Designing an antibody against ribosome-binding factor A

Our target is ribosome-binding factor A from Psychromonas ingrahamii, a bacterial protein that helps the small ribosomal subunit mature. The site spans loops, strands and parts of helices, mixing charged and hydrophobic side chains.

Here is the target: MAKEYSRTSRVSQQVQKELARILQQEVKDPRIGMVTISGVDVTRDLAYAKVFVTFLTVGDQTNDESLEGLNAAAGYIRRLLGKAMRLRIVPEVRFCFDSTLTEGLRISELVSGAVKADKTKLAASGRTEEDED

And here is our starting antibody Fv: VH: EVQLVESGGGLVQPGRSLRLSCAASGFDLDDYIINWVRQAPGKGLEWVSGIAGGGDITSYADSVQGRFTISRDNGKNSLYLQMNSLRAEDTALYFCAKFSAEGDGYFAMDVWGQGTMVTVSS VL: QSELTQPRSVSGSPGQSVTISCTGSSSNIGGGYPVHWYQQHPGKAPKLLISGDSNRPSGVPDRFSGSKSGNTASLTISGLQAEDEADYYCQSYDDSISARVFGTGTDVTVL

Modelled complex:
């Protein structure tokens, strides 16, 4: 149990590291804007890798269009991953939105606004927010 | 020719152990994910276990976790399933099956053995 | 237990088309995992018919085709022949239980 999770976690971290490099340096498809990998889940048998991404895009490109472009290139990306990691068995790569990051940014903007108002009142009283964990 | 041949099945009492073998020819087991799949008499297919990498990546169905151990011997190009604490519900025809490496990376079980029968009965 | 739902039986006359459905959930087919199809004649091992939703391996007749939409995959047998009488299983991966999952199986009868 614990050994399987630790091994899968190491492979997921290695895949994430190599995919980040590949997406930055090797993929030049204009449909794929700025992409950030927030996590990789690899199945225990190493057959599948689900790659969670967010896009920092501007202009006309939608997140759906960027994801479609990325998945259209998944075969090419998988081949580069296999070369980079020297794997005998290269997982099939599939990209998915990480809505958790997008929702986290929305909540952070909401909280930041409320905290800014509270910090203004706190500064008048002489307290700080750094004691929160 | 690419081939998988299972052996080691038989009649055993509940609580006992049995070890199945799967001999591969025409390819190196080391290069593929290999699975055990079972089929109870008159029933459907159930995935049991898989092994990949240098033999250090293993997975099991919940129904056999902790009782069954998949392993391989690359020198003999053979796969094994050690089945401990056998139960009546483990009665089935046991197949070994190789994942494909062809095409766009779709992993399907493209080569199957003929199976070896395990009967767990008093 | 997660398993993929198939009709228990389907029948057709020679030359007709039959379609077998395979319905899963968001943790398997709906999560984007590929669906494979196997044919099993009585007393024989399963044989791969379709991989990756719609890919037909070498040696499989073109009357077999597969598709997938949402939580459901389909196998279609066009121009049904007597040798197509067999059991058919779909198979995918389910990430909620970290396991391969098979369909319940469909008995195809040629009338």
């Amino acid at each position: 149990m614990a050994k399987e999770y630790s091994r899968t976690s190491r492979v997921s971290q290695q895949v994430q590291k190599e995919l980040a490099r590949i997406l930055q340096q090797e993929v030049k498809d204009p449909r794929i804007g700025m992409v950030t990998i927030s996590g990789v889940d690899v199945t225990r048998d190493l057959a599948y890798a689900k790659v969670f991404v967010t896009f920092l895009t501007v202009g006309d490109q939608t997140n759906d269009e960027s994801l479609e472009g990325l998945n259209a290139a998944a075969g090419y990306i998988r081949r580069l991953l296999g070369k980079a990691m020297r794997l005998r068995i290269v997982p099939e790569v599939r990209f998915c939105f990480d809505s958790t990051l997008t929702e986290g940014l929305r909540i952070s903007e909401l909280v930041s606004g409320a905290v800014k108002a509270d910090k203004t009142k706190l500064a008048a009283s002489g307290r700080t927010e750094e004691d929160e964990d | 020719e690419v081939q998988l041949v299972e052996s080691g099945g038989g009649l055993v009492q509940p609580g006992r152990s049995l070890r199945l073998s799967c001999a591969a020819s025409g390819f190196d087991l080391d290069d593929y994910i290999i699975n055990w799949v079972r089929q109870a008499p008159g029933k459907g297919l159930e995935w049991v276990s898989g092994i990949a990498g240098g033999g250090d990546i293993t997975s099991y169905a919940d129904s056999v976790q902790g009782r069954f151990t998949i392993s391989r011997d690359n020198g003999k190009n053979s796969l094994y399933l050690q089945m401990n604490s056998l139960r009546a519900e483990d009665t089935a025809l046991y197949f070994c099956a190789k994942f494909s490496a062809e095409g766009d990376g779709y992993f399907a079980m493209d080569v199957w053995g003929q199976g070896t029968m395990v009967t767990v009965s008093s | 237990q997660s398993e993929l739902t198939q009709p228990r039986s389907v029948s057709g006359s020679p030359g007709q088309s039959v379609t077998i459905s395979c319905t899963g959930s968001s943790s398997n087919i709906g999560g984007g995992y590929p669906v494979h199809w196997y044919q099993q004649h009585p007393g024989k091992a399963p044989k791969l018919l379709i991989s990756g939703d719609s890919n037909r391996p070498s040696g499989v007749p073109d009357r077999f085709s597969g598709s997938k939409s949402g939580n459901t995959a389909s196998l279609t047998i066009s121009g049904l022949q007597a040798e197509d009488e067999a059991d058919y299983y779909c198979q995918s991966y389910d990430d909620s239980i970290s396991a391969r999952v098979f369909g319940t199986g469909t008995d195809v009868t040629v009338l």

Every structure and outcome here is computed rather than measured. Numbering is sequential along each chain. Antibody residues are introduced as heavy-chain or light-chain, and the partners they contact are always the target's.

At the start, heavy-chain Asp30 and Asp31 pair with Arg88, while heavy-chain Ile33 and Phe107 rest against Ala47 and Ile89. Light-chain Tyr33, Pro34 and Tyr93 gather around Tyr48, and light-chain Asp95 and Arg100 form salt bridges with Lys50 and Asp45, respectively. Each candidate is compared with the baseline, the best design so far.

Heavy-chain D104G with light-chain R100K is a predicted loss for binding. The aspartate only grazes Arg78, but the arginine engages both Asp45 and Tyr48. Lysine keeps the charge with fewer hydrogen-bond donors, though without a reliable pose we cannot blame either change.

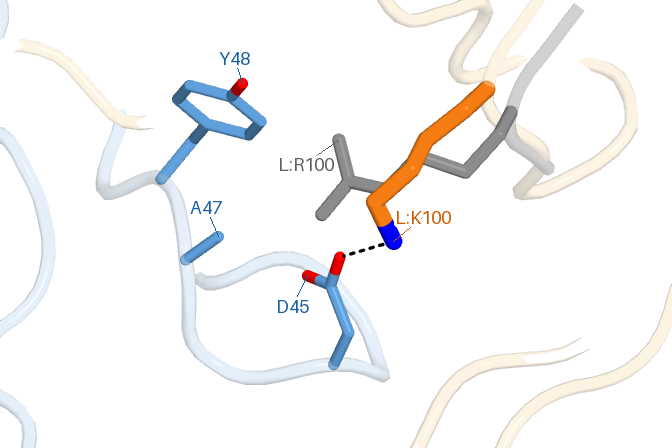
Light-chain R100K, with the old side chain gray, the new one orange, and target Asp45, Ala47 and Tyr48 blue. The close-ups each come from a single predicted structure, whose polar contacts are dashed; the description keeps to bonds found in a majority of the models.

Heavy-chain G55E with light-chain G31A, scored against the target, gives a predicted gain in affinity. Both glycines make little contact. Now the glutamate lies against Leu46 and makes a backbone hydrogen bond to Arg7, and the alanine makes one to Arg94. Either foothold may help, and this becomes the baseline.

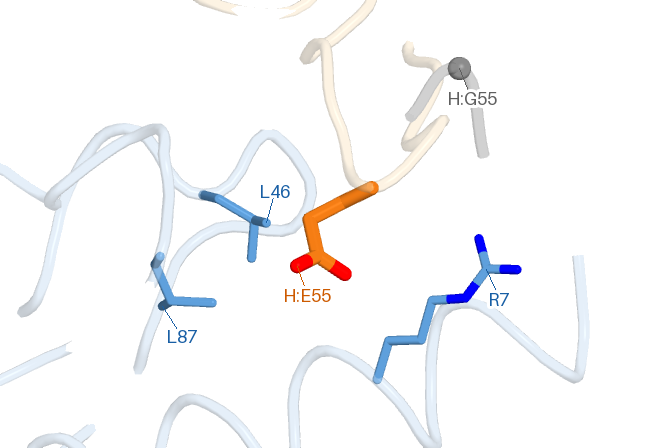
Heavy-chain G55E near target Arg7 and Leu46, with the old binder overlaid on the new pose.

Heavy-chain D56G, D104G and F107Y with light-chain R100K leave the antibody a stronger predicted binder. Tyrosine keeps phenylalanine's contacts with Ala47 and Glu92 and trades other packing for a hydrogen bond to the Val90 backbone, plausibly a good use of its hydroxyl. The new glycines make only glancing contact, and the lysine holds Asp45 without bonding to Tyr48. All four changes carry forward, including the pair that lost earlier, so context evidently matters.

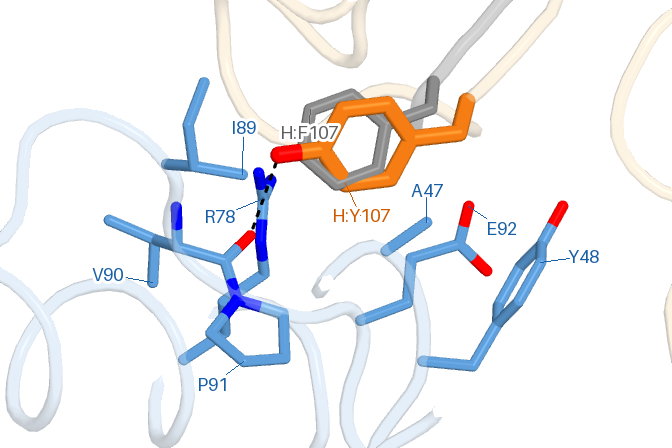
Heavy-chain F107Y among target Ala47, Val90 and Glu92.

Against the target, heavy-chain D31Y and I57W with light-chain D95W make for a far worse predicted binder. Bulky aromatics replace the aspartates paired with Arg88 and Lys50 and the isoleucine against Arg7 and Leu46. Lost charge pairing could explain this, but no dependable pose emerges.

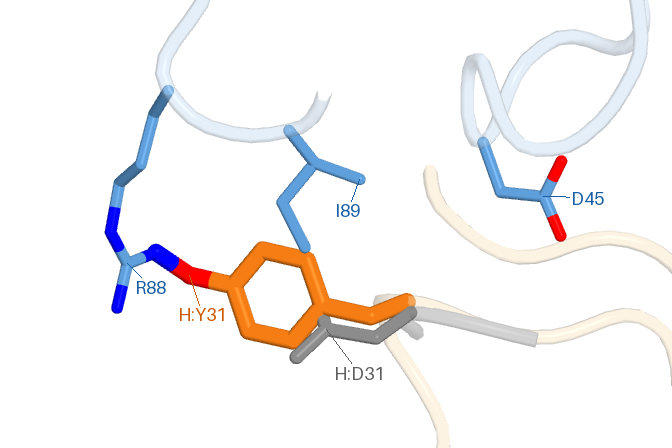
Heavy-chain D31Y with target Asp45, Arg88 and Ile89, the old binder overlaid on the new pose.

Heavy-chain Y32A with light-chain D95Y seems to diminish predicted affinity. The heavy-chain position only brushes Ile89 either way, while the new tyrosine exchanges the Lys50 salt bridge for contact with Met1. That may be a poor trade, and heavy-chain Tyr107 also loses its backbone bond to Glu92.

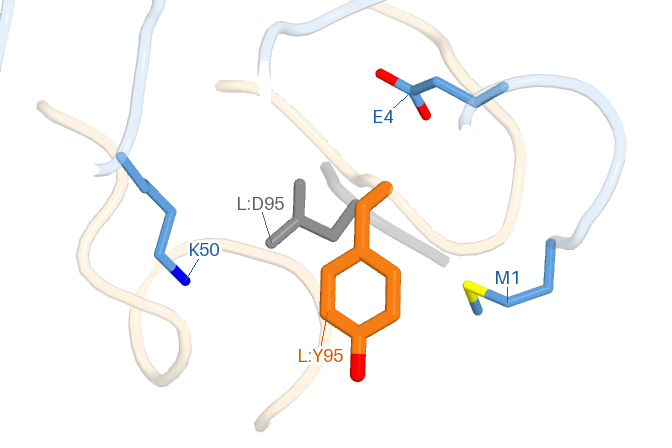
Light-chain D95Y near target Met1, Glu4 and Lys50.

Heavy-chain I57S and Y106H with light-chain P57A are a predicted gain for binding. Serine gives up isoleucine's packing on Arg7 and Leu46 to hydrogen-bond with the Arg44 backbone. Histidine stays against Glu92 and adds a hydrogen bond to it. The light-chain position has no lasting contact, so the new polar bonds are the likelier cause. All three changes enter the baseline.

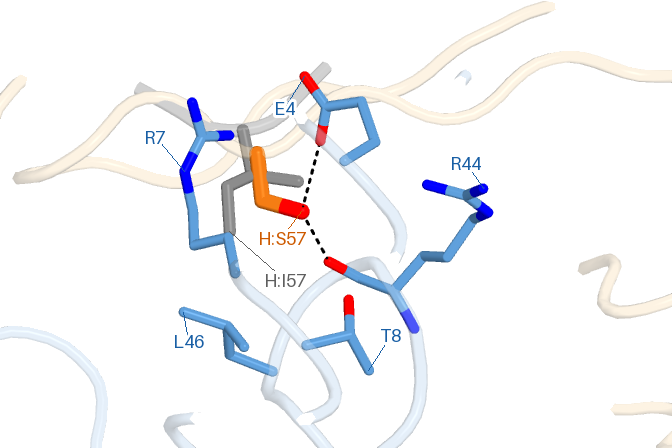
Heavy-chain I57S near target Arg7, Arg44 and Leu46.

Heavy-chain F99R with light-chain A31Y shows a large loss in computed affinity. Where phenylalanine hardly reaches the target, arginine bonds to Asp45 and Tyr48, and the tyrosine adds contacts with Lys50 and Arg94. But heavy-chain Asp30, Ser57 and His106 lose their bonds to Arg88, Arg44 and Glu92, so the local gains appear to cost more elsewhere.

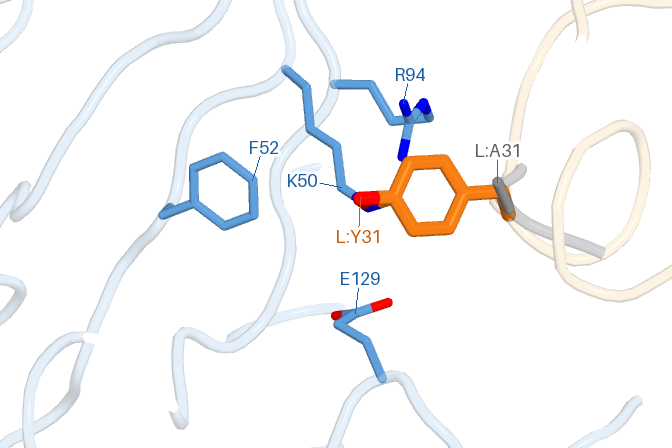
Light-chain A31Y near target Lys50, Phe52 and Arg94.

Heavy-chain D31Y and F99K with light-chain D95W leave us a much weaker predicted binder. Again the acidic partners of Arg88 and Lys50 go, and a positive charge replaces the phenylalanine. Any of these could hurt, and the pose is too uncertain to tell.

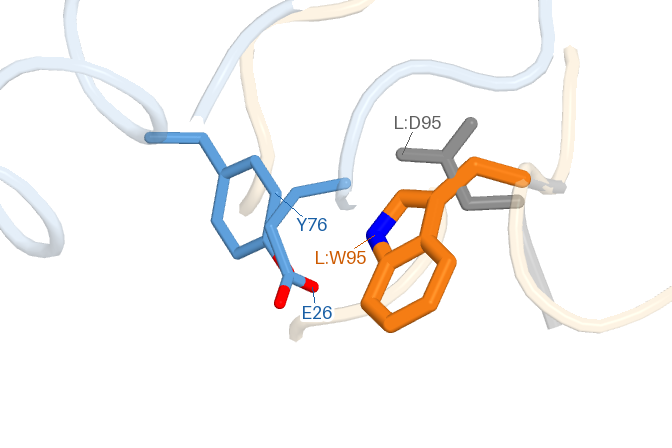
Light-chain D95W with target Glu26 and Tyr76, the old binder overlaid on the new pose.

Heavy-chain I33V and Y107I make for a far worse modelled binder. The shorter valine keeps Ile89 but lets go of Asp45 and Ala47. The new isoleucine still packs, yet cannot make the side-chain hydrogen bonds that the baseline's tyrosine offers Arg78 and the Val90 backbone. Both reach and polarity probably matter.

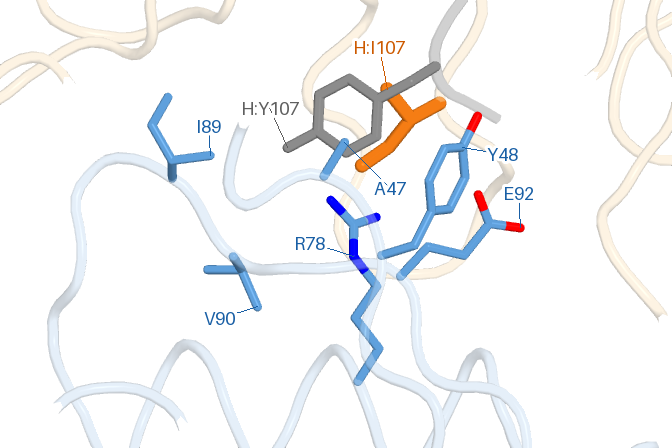
Heavy-chain Y107I among target Ala47, Arg78, Val90 and Glu92.

Heavy-chain E55L and H106Y with light-chain A57P and K100R seem to diminish predicted affinity sharply. In this baseline the glutamate pairs with Arg10, which leucine cannot do, and restoring tyrosine removes the Glu92 hydrogen bond. These losses are the likelier causes, since the arginine retains Asp45 and the proline stays off the target.

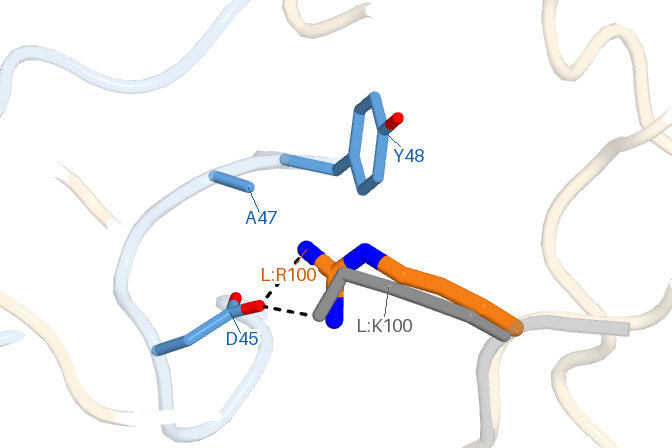
Light-chain K100R near target Asp45, Ala47 and Tyr48.

Heavy-chain I34M and F99R with light-chain I97L are a large predicted loss for binding. Arginine again bonds to Asp45 and Tyr48, and the other two positions have no stable contact before or after. The contacts do not explain this result.

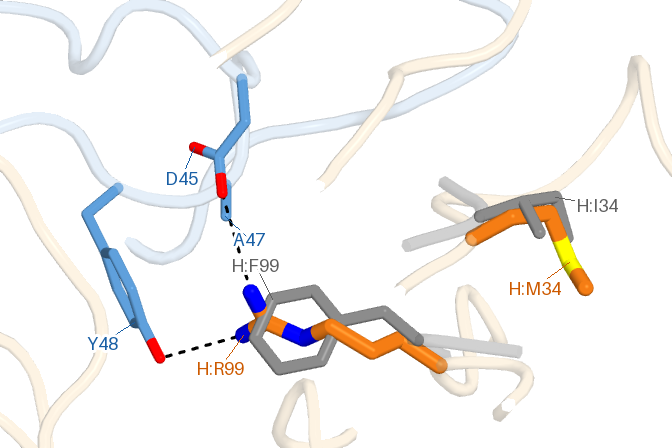
Heavy-chain F99R and I34M with target Asp45, Ala47 and Tyr48.

Heavy-chain A101E, G105R and H106N with light-chain G32D, scored against the target, show essentially no change in predicted affinity. Asparagine preserves histidine's bond to Glu92, and the aspartate, like glycine, only skims Arg94. The glutamate and arginine gain bonds to Arg78, but the arginine also approaches the positive Arg79. These effects may cancel, and we keep the baseline.

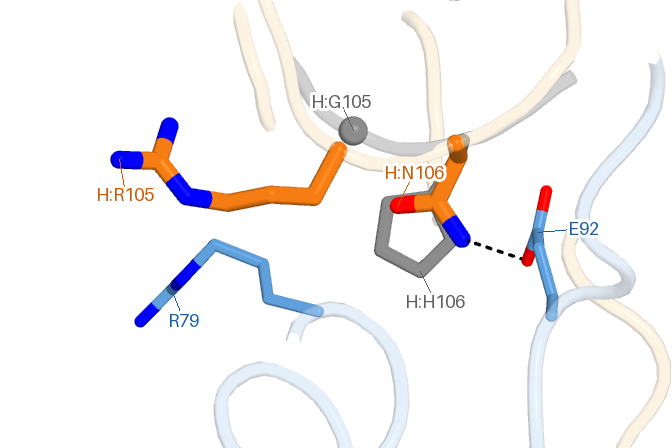
Heavy-chain G105R and H106N near target Arg79 and Glu92.

Heavy-chain S57Q and Y107L with light-chain G32Q leave a weaker predicted binder. The heavy-chain glutamine swaps serine's Arg44 bond for packing against Arg7 and Leu46, and leucine loses tyrosine's bonds to Arg78 and Val90. The light-chain glutamine reaches Arg94 and Cys96, apparently without compensating.

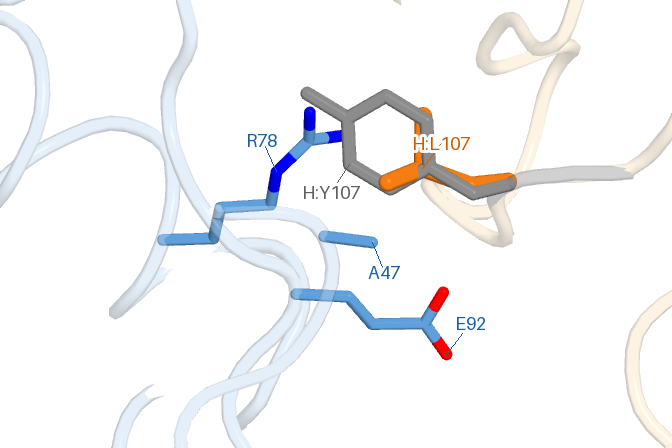
Heavy-chain Y107L near target Ala47, Arg78 and Glu92, with the old binder overlaid on the new pose.

Heavy-chain G54Q and G105E probably make for a worse binder in the prediction. Both glycines sit at the edge of contact. Glutamine adds packing and hydrogen bonds to the backbone of Leu87 and Arg88, while glutamate merely brushes Glu92. These contacts offer no clear explanation, though glycine's flexibility may be missed.

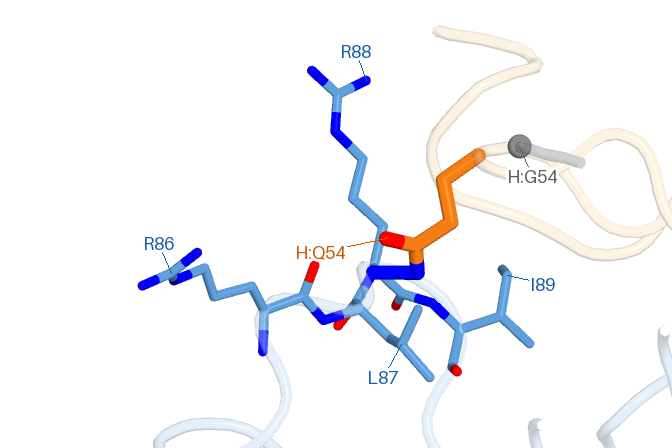
Heavy-chain G54Q near target Leu87 and Arg88.

Heavy-chain A52V and H106K with light-chain G32R and D95E seem to lower predicted affinity. Valine settles against Asp45, Leu46 and Ile89, arginine gains a bridge to Glu68, and glutamate keeps Lys50. However, lysine loses histidine's Glu92 hydrogen bond and sits near the positive Arg94, while light-chain Ala31 loses its bond to Arg94. Those costs may dominate.

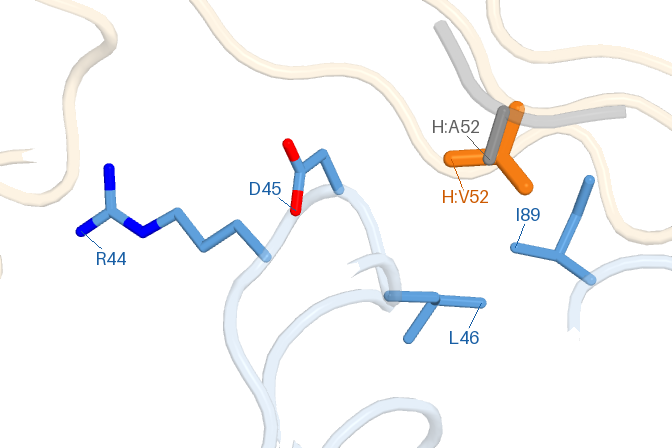
Heavy-chain A52V near target Asp45, Leu46 and Ile89.

Heavy-chain F99R, A101G and E102D with light-chain P34E are a large computed loss for binding. The light-chain glutamate trades proline's contact with Tyr48 for a bridge to Arg78, close to the negative Glu92. Arginine bonds to the Ala47 and Val90 backbone, and the other two make no lasting contact. The antibody shifts, and heavy-chain Asp30, Ser57 and His106 lose their bonds, which plausibly explains the drop.

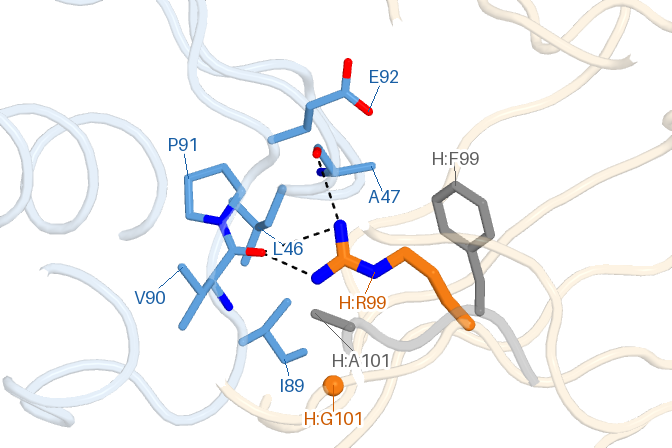
Heavy-chain F99R and A101G with target Ala47, Val90 and Glu92, the old binder overlaid on the new pose.

Heavy-chain D31L and Y107H leave the antibody a weaker predicted binder. Histidine reproduces tyrosine's contacts, whereas leucine only leans on Arg88 where aspartate forms a salt bridge. That points toward the lost charge, although neither change is tested alone.

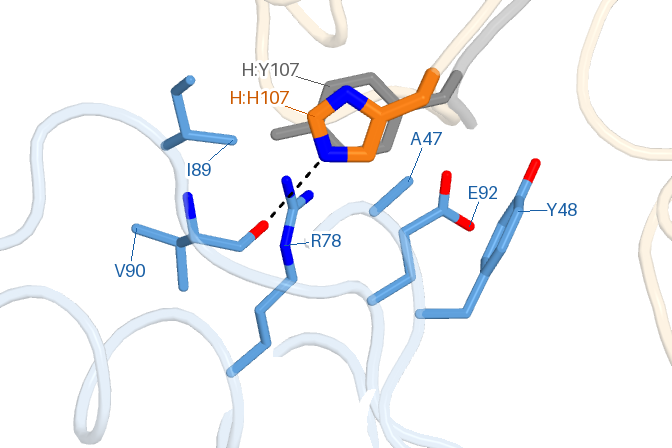
Heavy-chain Y107H among target Ala47, Arg78, Val90 and Glu92.

So our best design carries heavy-chain G55E, D56G, I57S, D104G, Y106H and F107Y, with light-chain G31A, P57A and R100K. It is predicted to bind far better than the start, with moderate confidence in its modelled interface.

Here is its sequence: VH: EVQLVESGGGLVQPGRSLRLSCAASGFDLDDYIINWVRQAPGKGLEWVSGIAGGEGSTSYADSVQGRFTISRDNGKNSLYLQMNSLRAEDTALYFCAKFSAEGGGHYAMDVWGQGTMVTVSS VL: QSELTQPRSVSGSPGQSVTISCTGSSSNIGAGYPVHWYQQHPGKAPKLLISGDSNRASGVPDRFSGSKSGNTASLTISGLQAEDEADYYCQSYDDSISAKVFGTGTDVTVL

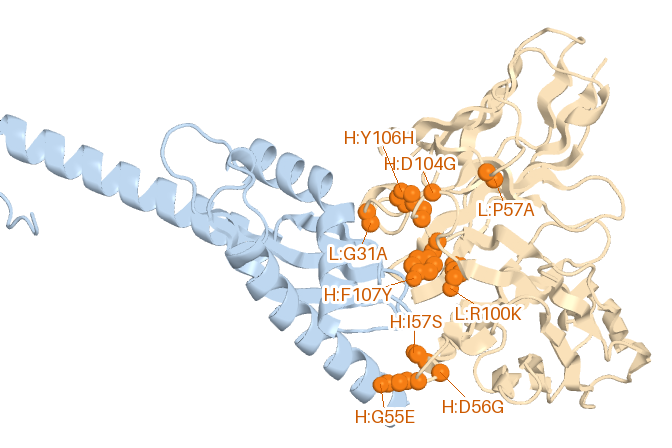
The final complex, with the target pale blue, the binder pale orange and side chains that differ from the start as orange spheres.

What does this target want? Because the changes come in groups, lessons about single positions are inferences. The predictions favor acids facing its positive residues: heavy-chain Asp30 and Asp31 at Arg88, heavy-chain Glu55 at Arg10 and light-chain Asp95 at Lys50. Light-chain Lys100 supplies the opposite charge for Asp45.

They also favor well-placed hydrogen bonds: small heavy-chain Ser57 to the Arg44 backbone, heavy-chain His106, or perhaps asparagine, to Glu92, the polar ring of heavy-chain Tyr107 to Arg78 and Val90, and the backbone of light-chain Ala31 to Arg94. Packing comes from heavy-chain Ile33 against Ala47 and Ile89, and from light-chain Tyr33, Pro34 and Tyr93 around Tyr48.

They disfavor candidates that replace those acids with hydrophobic side chains, make heavy-chain position 107 aliphatic, or put a positive charge in place of heavy-chain Phe99. Be wary, too, of bringing like charges together, and of new contacts that come at the expense of existing ones.